# A nanobody against a flagellar FlbD family protein

The target was a flagellar FlbD family protein from Entomospira.

Target sequence: MIKLTLQGKLKKEFYLNPHMIESIDATGSDVVIQLLSGKSIMVSEDVEAIQMSIIAYRKEIGCFKNEE

Starting nanobody, numbered sequentially rather than by an antibody scheme: QVQLQESGGGLVMTGGSLRLSCAVSGRTSSVRVMAWFRQAPGKEREFVSGMRWSDGSTYSADSVKDRFTISRDKTKNTVYLQMNSLKPEDTAVYYCAANRISFSYGKYYAELFDYWGQGTQVTVSS

Modelled complex:
């Protein structure tokens, strides 16, 4: 799971399984995460911050896709 | 499951050209970004060029953007890297990689890519 912050004044934090993500797109100052479910979430993190969170998650769980 | 197979590597003289191919098979509908990386002896794997599958938009590293072009043939599920004006510093193993998450822009970090080919050697002699 990665921790993200909903866009808005409340700055509500939530956790998301990175495997559910289809795309992450910046539109102006907003970053939108599209989910495989068809839903979307606006977050306050920028694209690179989300990329770094996904990389940290993958290292934590020991992803070995090219190693049998 | 997605499988990637590179081909087209070899020995070429400085100033020459090569075209690399990457055949994509398996669950190809889950692939949203294709990219080429390379790794020279004693160096870390570095990004070369990438393509967002949905709209065909491309991004290339500054060191190659005027010489290398990424392209695709959607009917063959194949991605290409056209390498022109080759230099000895382009010598490396070239890897094809695929990622299931699309990003609007930003850096293409190797750690984000889910699937990797075995690599194809490119050697540029002086």
């Amino acid at each position: 799971m990665i921790k993200l912050t909903l866009q808005g004044k409340l700055k509500k934090e939530f956790y998301l399984n990175p495997h559910m993500i289809e795309s992450i797109d910046a539109t102006g100052s907003d970053v939108v995460i599209q989910l495989l479910s068809g839903k979307s979430i606006m977050v306050s993190e920028d694209v690179e911050a989300i990329q770094m969170s996904i990389i940290a998650y993958r290292k934590e769980i020991g992803c070995f896709k090219n190693e049998e | 499951q997605v499988q990637l197979q590179e081909s087209g590597g070899g020995l070429v003289m400085t100033g020459g050209s090569l075209r690399l191919s990457c055949a994509v098979s398996g669950r190809t509908s889950s692939v949203r970004v294709m990219a080429w990386f390379r790794q020279a002896p004693g160096k870390e794997r570095e990004f070369v060029s990438g393509m967002r599958w949905s709209d065909g938009s491309t991004y290339s590293a500054d060191s190659v953007k005027d010489r290398f072009t990424i392209s695709r043939d959607k009917t063959k599920n194949t991605v290409y890297l056209q390498m022109n004006s080759l230099k000895p510093e382009d010598t490396a193993v070239y890897y094809c990689a695929a990622n299931r998450i699309s990003f609007s822009y930003g850096k293409y970090y190797a750690e984000l890519f889910d699937y990797w080919g075995q690599g194809t050697q490119v050697t540029v002699s002086s």

Every structure and every effect on binding described here was predicted by computation, not measured.

## CDR3 and the target's helical face

The first candidate carried L112->I and Y115->F, and it was predicted to bind about as readily as the starting design. In the binder's CDR3 loop, L112 had rested against target Q51, I54 and I55, along one side of a helix. Isoleucine, equally large and nonpolar, kept those contacts and added a backbone hydrogen bond to target R58. Binder Y115 had only grazed target N66, and phenylalanine found no lasting partner. The starting design remained the current lead.

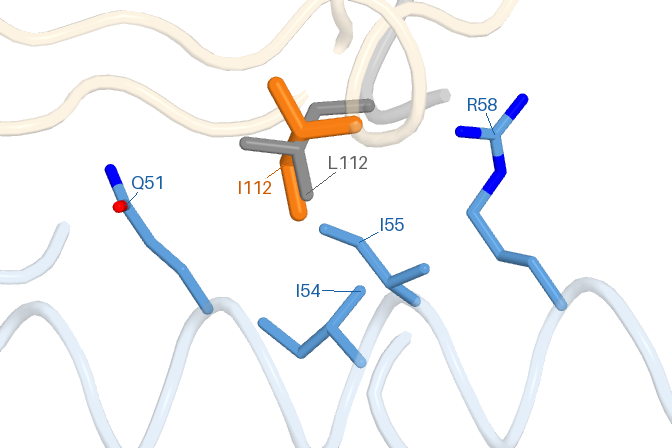
L112->I beside target Q51, I54, I55 and R58, with the old side chain in gray, the new one in orange and target residues in blue. These views use one predicted model apiece and draw its polar contacts as dashes; only those that persist from model to model count as bonds in the text.

Next came N99->P with L112->S, a large predicted improvement on the current lead. Binder position 99 made no steady contact with the target before or after, and serine at 112 only brushed the helix where leucine had packed. Binder R100 gained a hydrogen bond to the backbone of target I21, and binder K107 and Y109 settled against target E48, while some packing on target E22, S23 and I24 was lost. These exchanges did not readily explain so large a gain. Proline restricts the backbone and may have steadied the loop, though this pair alone could not establish that. Both mutations were carried forward.

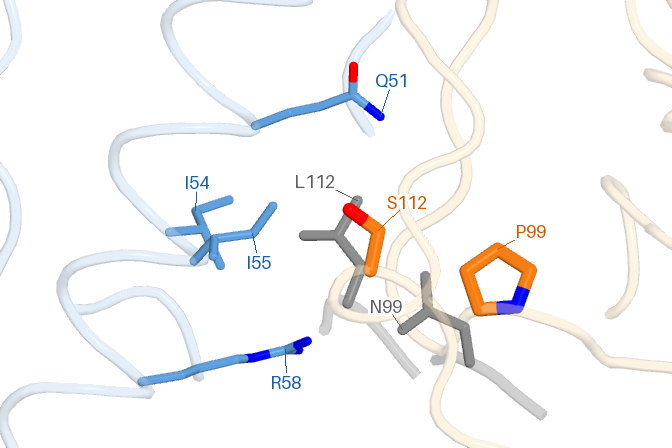
L112->S and N99->P, with target Q51, I54, I55 and R58.

What F103->I produced was weaker predicted binding. The binder's phenylalanine had lightly touched target I24, V47 and Q51, between a strand and the helix. Isoleucine sat more firmly on I24 and Q51, and other contacts appeared nearby, but binder Y109 stopped packing against target E48. A side chain branched close to the backbone may have shifted the loop. Closer local packing had not made a better design, and the mutation was dropped.

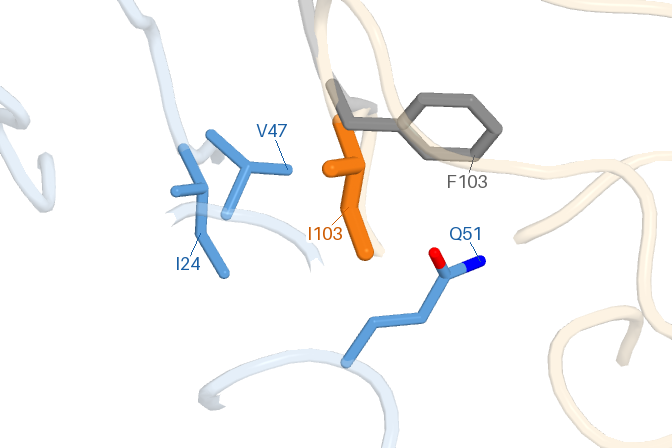
F103->I, with target I24, V47 and Q51.

With Y109->T, the binder was predicted to engage the target far less readily. The tyrosine had hydrogen-bonded to target E48 and lain across E48, Q51, M52 and I55. The threonine variant could not be placed reliably on the target, so its contacts were unknown. Threonine retains a hydroxyl, but it probably lacked the reach and broad surface to replace the ring. The current lead kept Y109.

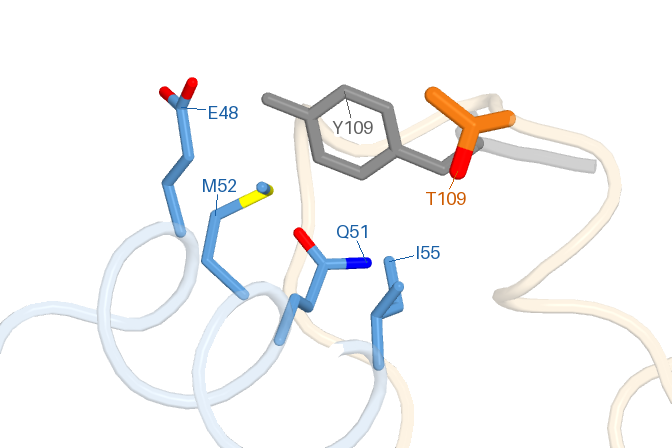
Y109->T laid onto the earlier design's pose, with target E48, Q51, M52 and I55.

## Between the strand and the helix

The pair I101->L and F103->M was a large predicted regression from the current lead. Binder I101 had nestled against target I21, S23 and I24, with binder F103 making lighter contact nearby. No trustworthy arrangement of the complex emerged after the change. Both replacements were nonpolar, which suggested that shape mattered as well as hydrophobicity, but neither could be blamed individually. Neither was kept.

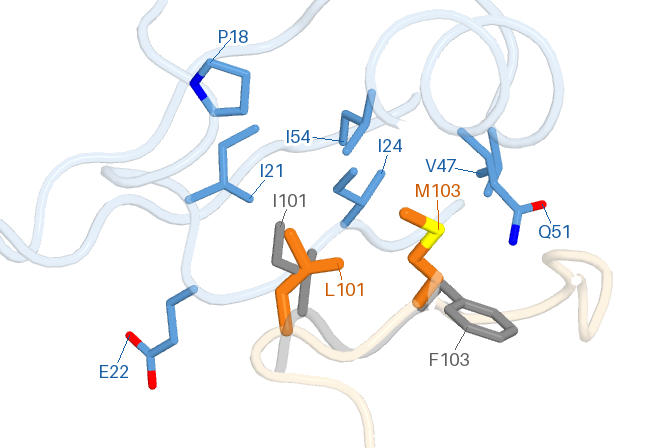
I101->L and F103->M, with target P18, I21, E22, I24, V47, Q51 and I54.

Together, R100->F and S102->N produced much weaker predicted binding. Binder R100 had donated a hydrogen bond to the backbone of target I21, although it also lay near the like charge of target R58. Phenylalanine, whose side chain cannot make that bond, merely skimmed target H19. Asparagine at binder position 102 preserved the backbone pairing with target E22 and I24 and added packing on S23. Elsewhere, binder R32 gained a salt bridge to target E22, and binder I101 reached target I54. The lost arginine bond may have outweighed these gains, though the mutations were not separated. Both were discarded.

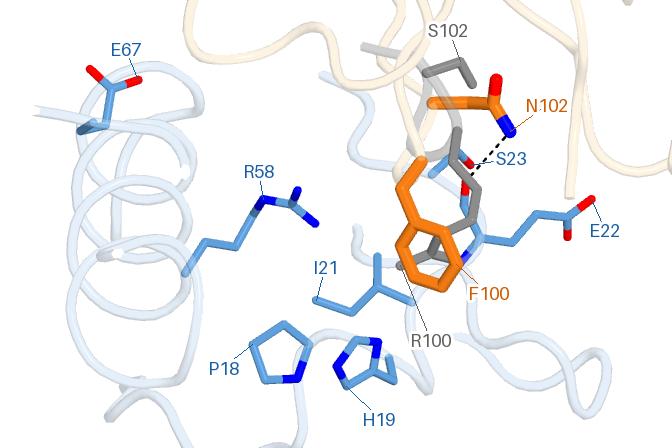
R100->F and S102->N, with target P18, H19, I21, E22, S23 and R58.

Carrying I101->F and F103->I, the binder was expected to bind far less readily. The swap put a ring where isoleucine had fitted against target I21, S23 and I24, and removed the ring near target I24, V47 and Q51. The resulting placement was too uncertain for new contacts to be read. Since F103->I had already been unfavorable alone, the loss could not be assigned wholly to position 101. The current lead stood.

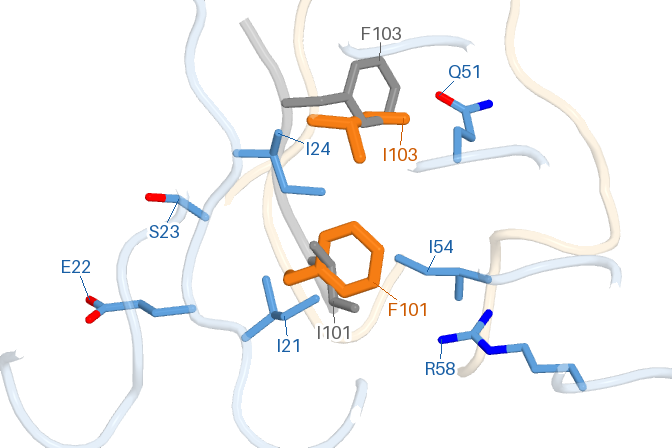
I101->F and F103->I, with target I21, E22, S23, I24, Q51, I54 and R58.

The next candidate, S112->L, was a predicted improvement on the current lead. Where serine had scarcely reached the helix, leucine again covered target Q51, I54 and I55, plausibly burying more nonpolar surface. Binder R100 also no longer sat close to the positive charge of target R58.

This candidate became the current lead, and it differed from the start only by N99->P. The reversal therefore isolated the proline as the source of the earlier gain, which had been large enough to hide the cost of serine at 112.

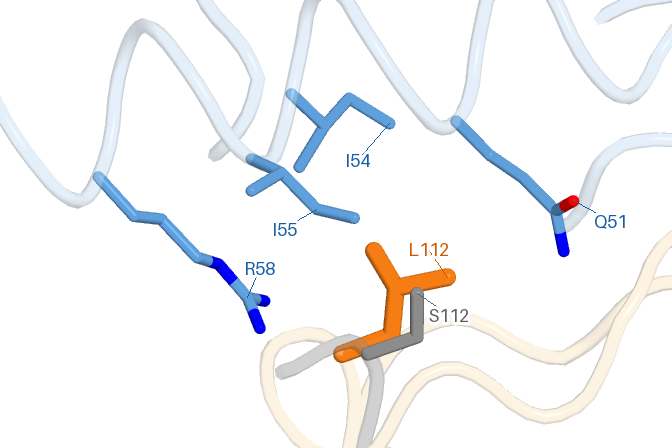
S112->L, with target Q51, I54, I55 and R58.

What I101->W produced was much weaker modelled binding. Isoleucine had packed against target I21 and I24, whereas tryptophan lay against I21, E22 and I54. Its neighbor, binder R100, lost hydrogen bonds to the backbone of target P18 and I21. The bulky ring seemed to find room at the expense of the adjacent polar anchor, and it was not retained.

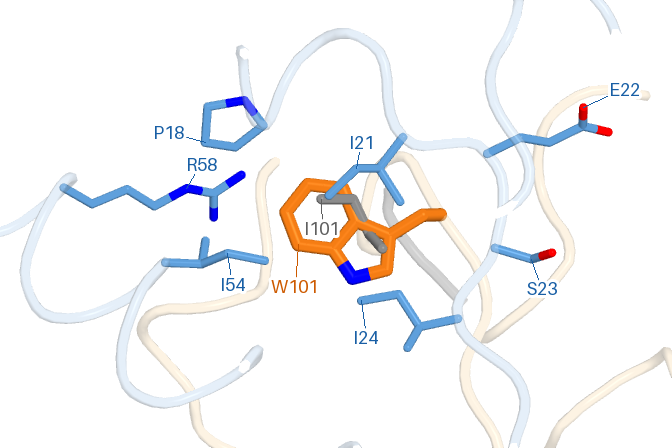
I101->W, with target P18, I21, E22, S23, I24, I54 and R58.

With I101->F and Y105->S, the binder was predicted to bind far less readily. Phenylalanine kept the contacts with target I21 and I24 and added E22 and I54, yet binder R100 lost the same backbone bonds as it had beside tryptophan. At binder position 105, packing on target A26 gave way to faint contact with A26, V47 and Q51. The repeated disturbance of R100 pointed toward the ring at 101, without excluding a contribution from the serine. The current lead was unchanged.

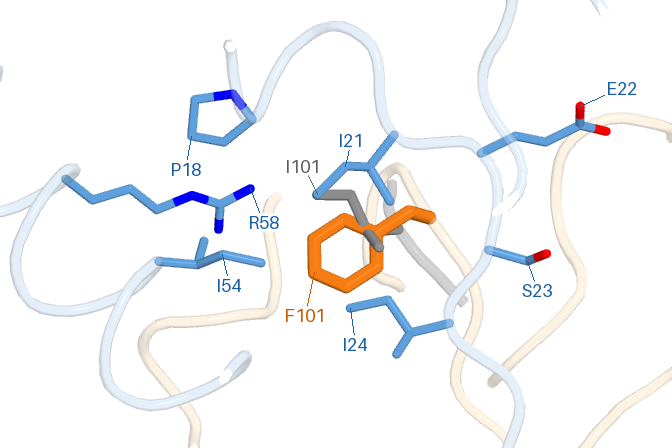
I101->F, with target P18, I21, E22, S23, I24, I54 and R58.

Combining F103->I with L112->A gave a large computed regression from the current lead. Isoleucine at 103 turned glancing contacts into packing on target I24, V47 and Q51. Alanine at 112 kept target I55 and made a backbone hydrogen bond to R58, but gave up leucine's packing on Q51 and I54. Binder K107 also stopped resting on target E48. The result agreed with the earlier costs of isoleucine at 103 and of a small residue at 112, and both mutations were dropped.

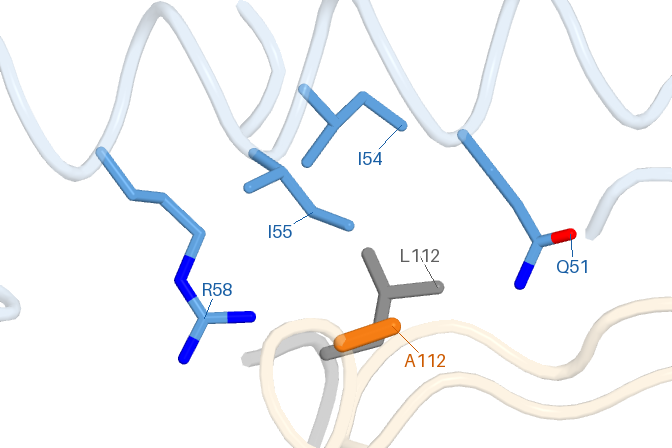
L112->A, with target Q51, I54, I55 and R58.

## The strand edge and the rim of the site

S102->Q with Y105->S produced tighter predicted binding. Glutamine maintained the main-chain hydrogen bonds to target E22 and I24, and its longer side chain lay against target S23. Serine at 105 traded tyrosine's packing on target A26 for light contacts, while binder I101 gained target I54. A snugger fit along the strand was one possible reason. However, Y105->S and the added S23 packing had each appeared in a losing pair, and neither mutation here was tested alone. Both entered the current lead.

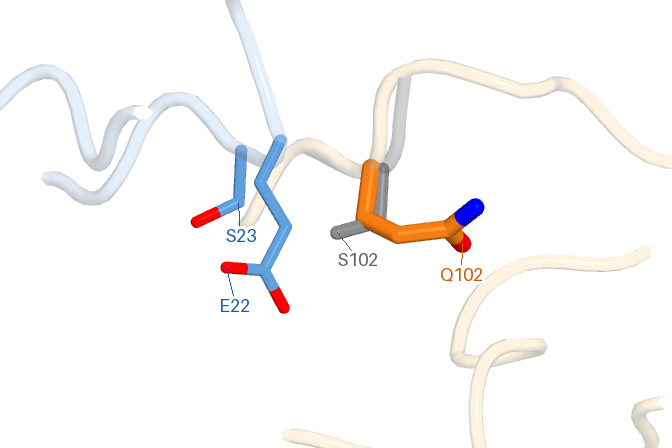
S102->Q, with target E22 and S23.

Given S104->Y and G106->S, the binder was expected to bind less readily. Binder S104 had hydrogen-bonded to the backbone of target I24 and A26. Tyrosine bonded to both through its own backbone and leaned on target D25, while serine at 106 lost glycine's slight contact with target V47 and Q51. Binder F103 packed more closely, but binder I101 lost target I24. Either the added bulk or the loss of glycine's flexibility could have reseated the loop. The pair was set aside.

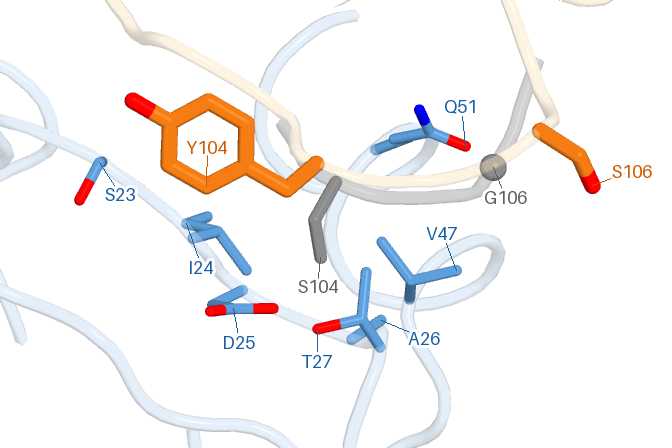
S104->Y and G106->S, with target S23, I24, D25, A26, T27, V47 and Q51.

The candidate F113->L showed essentially no predicted change from the current lead. Phenylalanine had only grazed target R58, and leucine made no persistent contact, as suited a peripheral position. Binder F103 gained packing on target I24, V47 and Q51, while binder I101 lost target I54. The current lead kept F113.

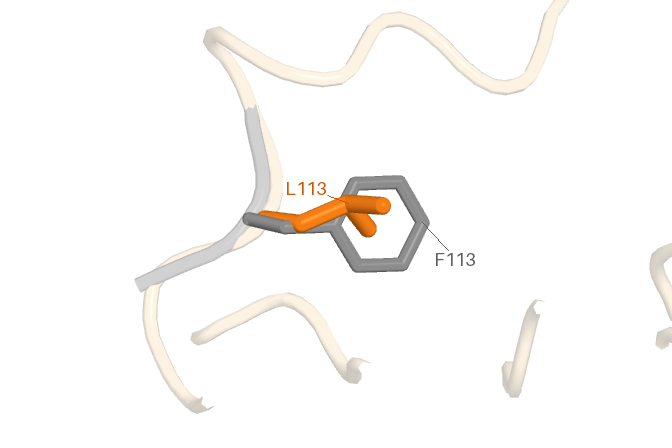
F113->L, with no target residue close enough to be drawn.

With S104->N and F113->L, the binder was predicted to bind about as before. Asparagine preserved serine's hydrogen bonds to the backbone of target I24 and A26 and added contact with D25. Leucine at 113 again had no steady partner, and binder I101 again lost target I54. Another compact polar residue thus seemed acceptable at 104, but neither mutation was adopted.

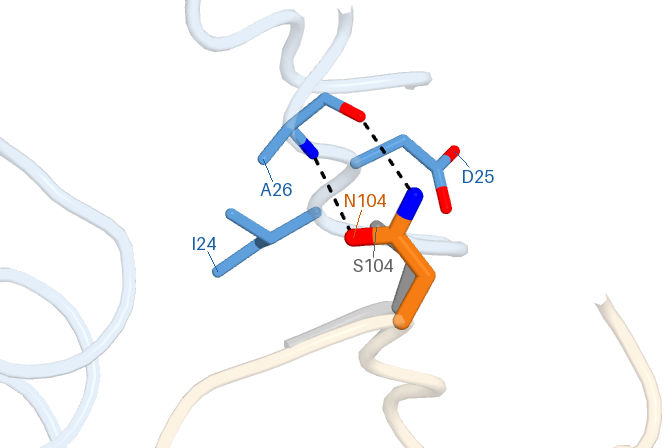
S104->N, with target I24, D25 and A26.

## The surface around target I54 and R58

What I101->R and D114->E produced was much weaker predicted binding. Arginine kept contact with target I21 and I54 and bonded to the backbone of P18, but it lost I24 and brought a positive charge close to target R58. Binder R100 lost its bonds to target P18 and I21, and binder Y109 lost its packing on target Q51. Glutamate at 114 preserved aspartate's salt bridge to target R58, which made the arginine the likelier cause, though it was not isolated. Neither mutation was kept.

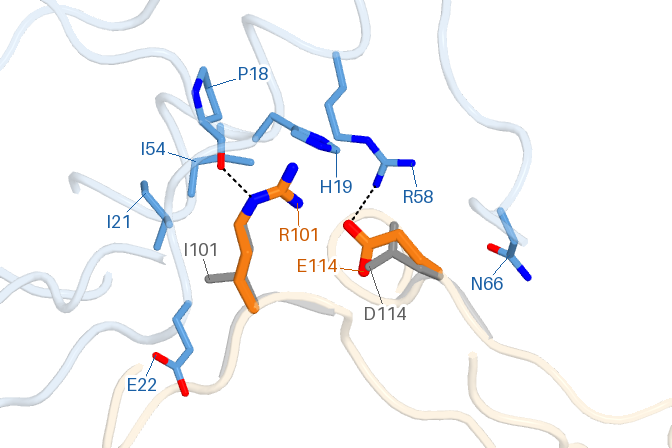
I101->R and D114->E, with target P18, H19, I21, E22, I54, R58 and N66.

The candidate L112->K was a large predicted regression from the current lead. Lysine still lay against target Q51 and I55, but it left I54 and formed a salt bridge with target E48. Binder Y109 lost its hydrogen bond to that glutamate, and binder K107 exchanged its packing on target E48 and its bond to Q51 for a backbone bond to E48. The new charge pair apparently competed with an existing network while giving up nonpolar contact. Leucine stayed.

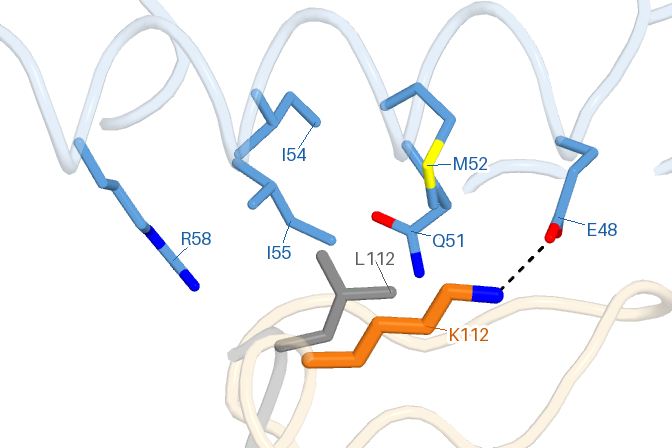
L112->K, with target E48, Q51, M52, I54, I55 and R58.

## The interface as a whole

The best design carried N99->P, S102->Q and Y105->S. It was predicted to bind far better than the start, and its interface was modelled with confidence.

Final sequence: QVQLQESGGGLVMTGGSLRLSCAVSGRTSSVRVMAWFRQAPGKEREFVSGMRWSDGSTYSADSVKDRFTISRDKTKNTVYLQMNSLKPEDTAVYYCAAPRIQFSSGKYYAELFDYWGQGTQVTVSS

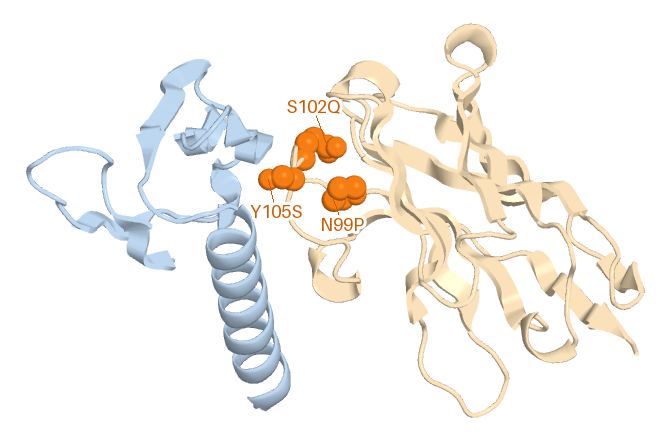
The whole final complex, with the target in pale blue, the binder in pale orange and the side chains that differ from the start as orange spheres.

The predictions favored a CDR3 that paired with the target's strand while covering the neighboring helix. Proline at binder position 99 gave the clearest gain, presumably by shaping the loop. On the strand side, binder R100 bonded to the backbone of target P18, H19 and I21, and binder I101 fitted against target I21, I24 and I54. Binder positions 102 and 104 supplied the backbone pairing, with glutamine at 102 favored in company with serine at 105, and serine or asparagine acceptable at 104. From CDR1, binder R32 added a hydrogen bond to target S23 and a salt bridge to D25.

On the helix, the predictions favored the broad ring of tyrosine at binder position 109 and leucine or isoleucine at 112. Around them, binder E111 rested on target I55, while binder K107 and D114 met the opposite charges of target E48 and R58, respectively.

The predictions disfavored threonine at binder position 109, small or positively charged residues at 112, and isoleucine at 103. Every candidate that replaced binder R100 or I101 also fared far worse, although most carried a second mutation. Added contacts were repeatedly a poor trade when they displaced the hydrogen bonds of binder R100 or Y109.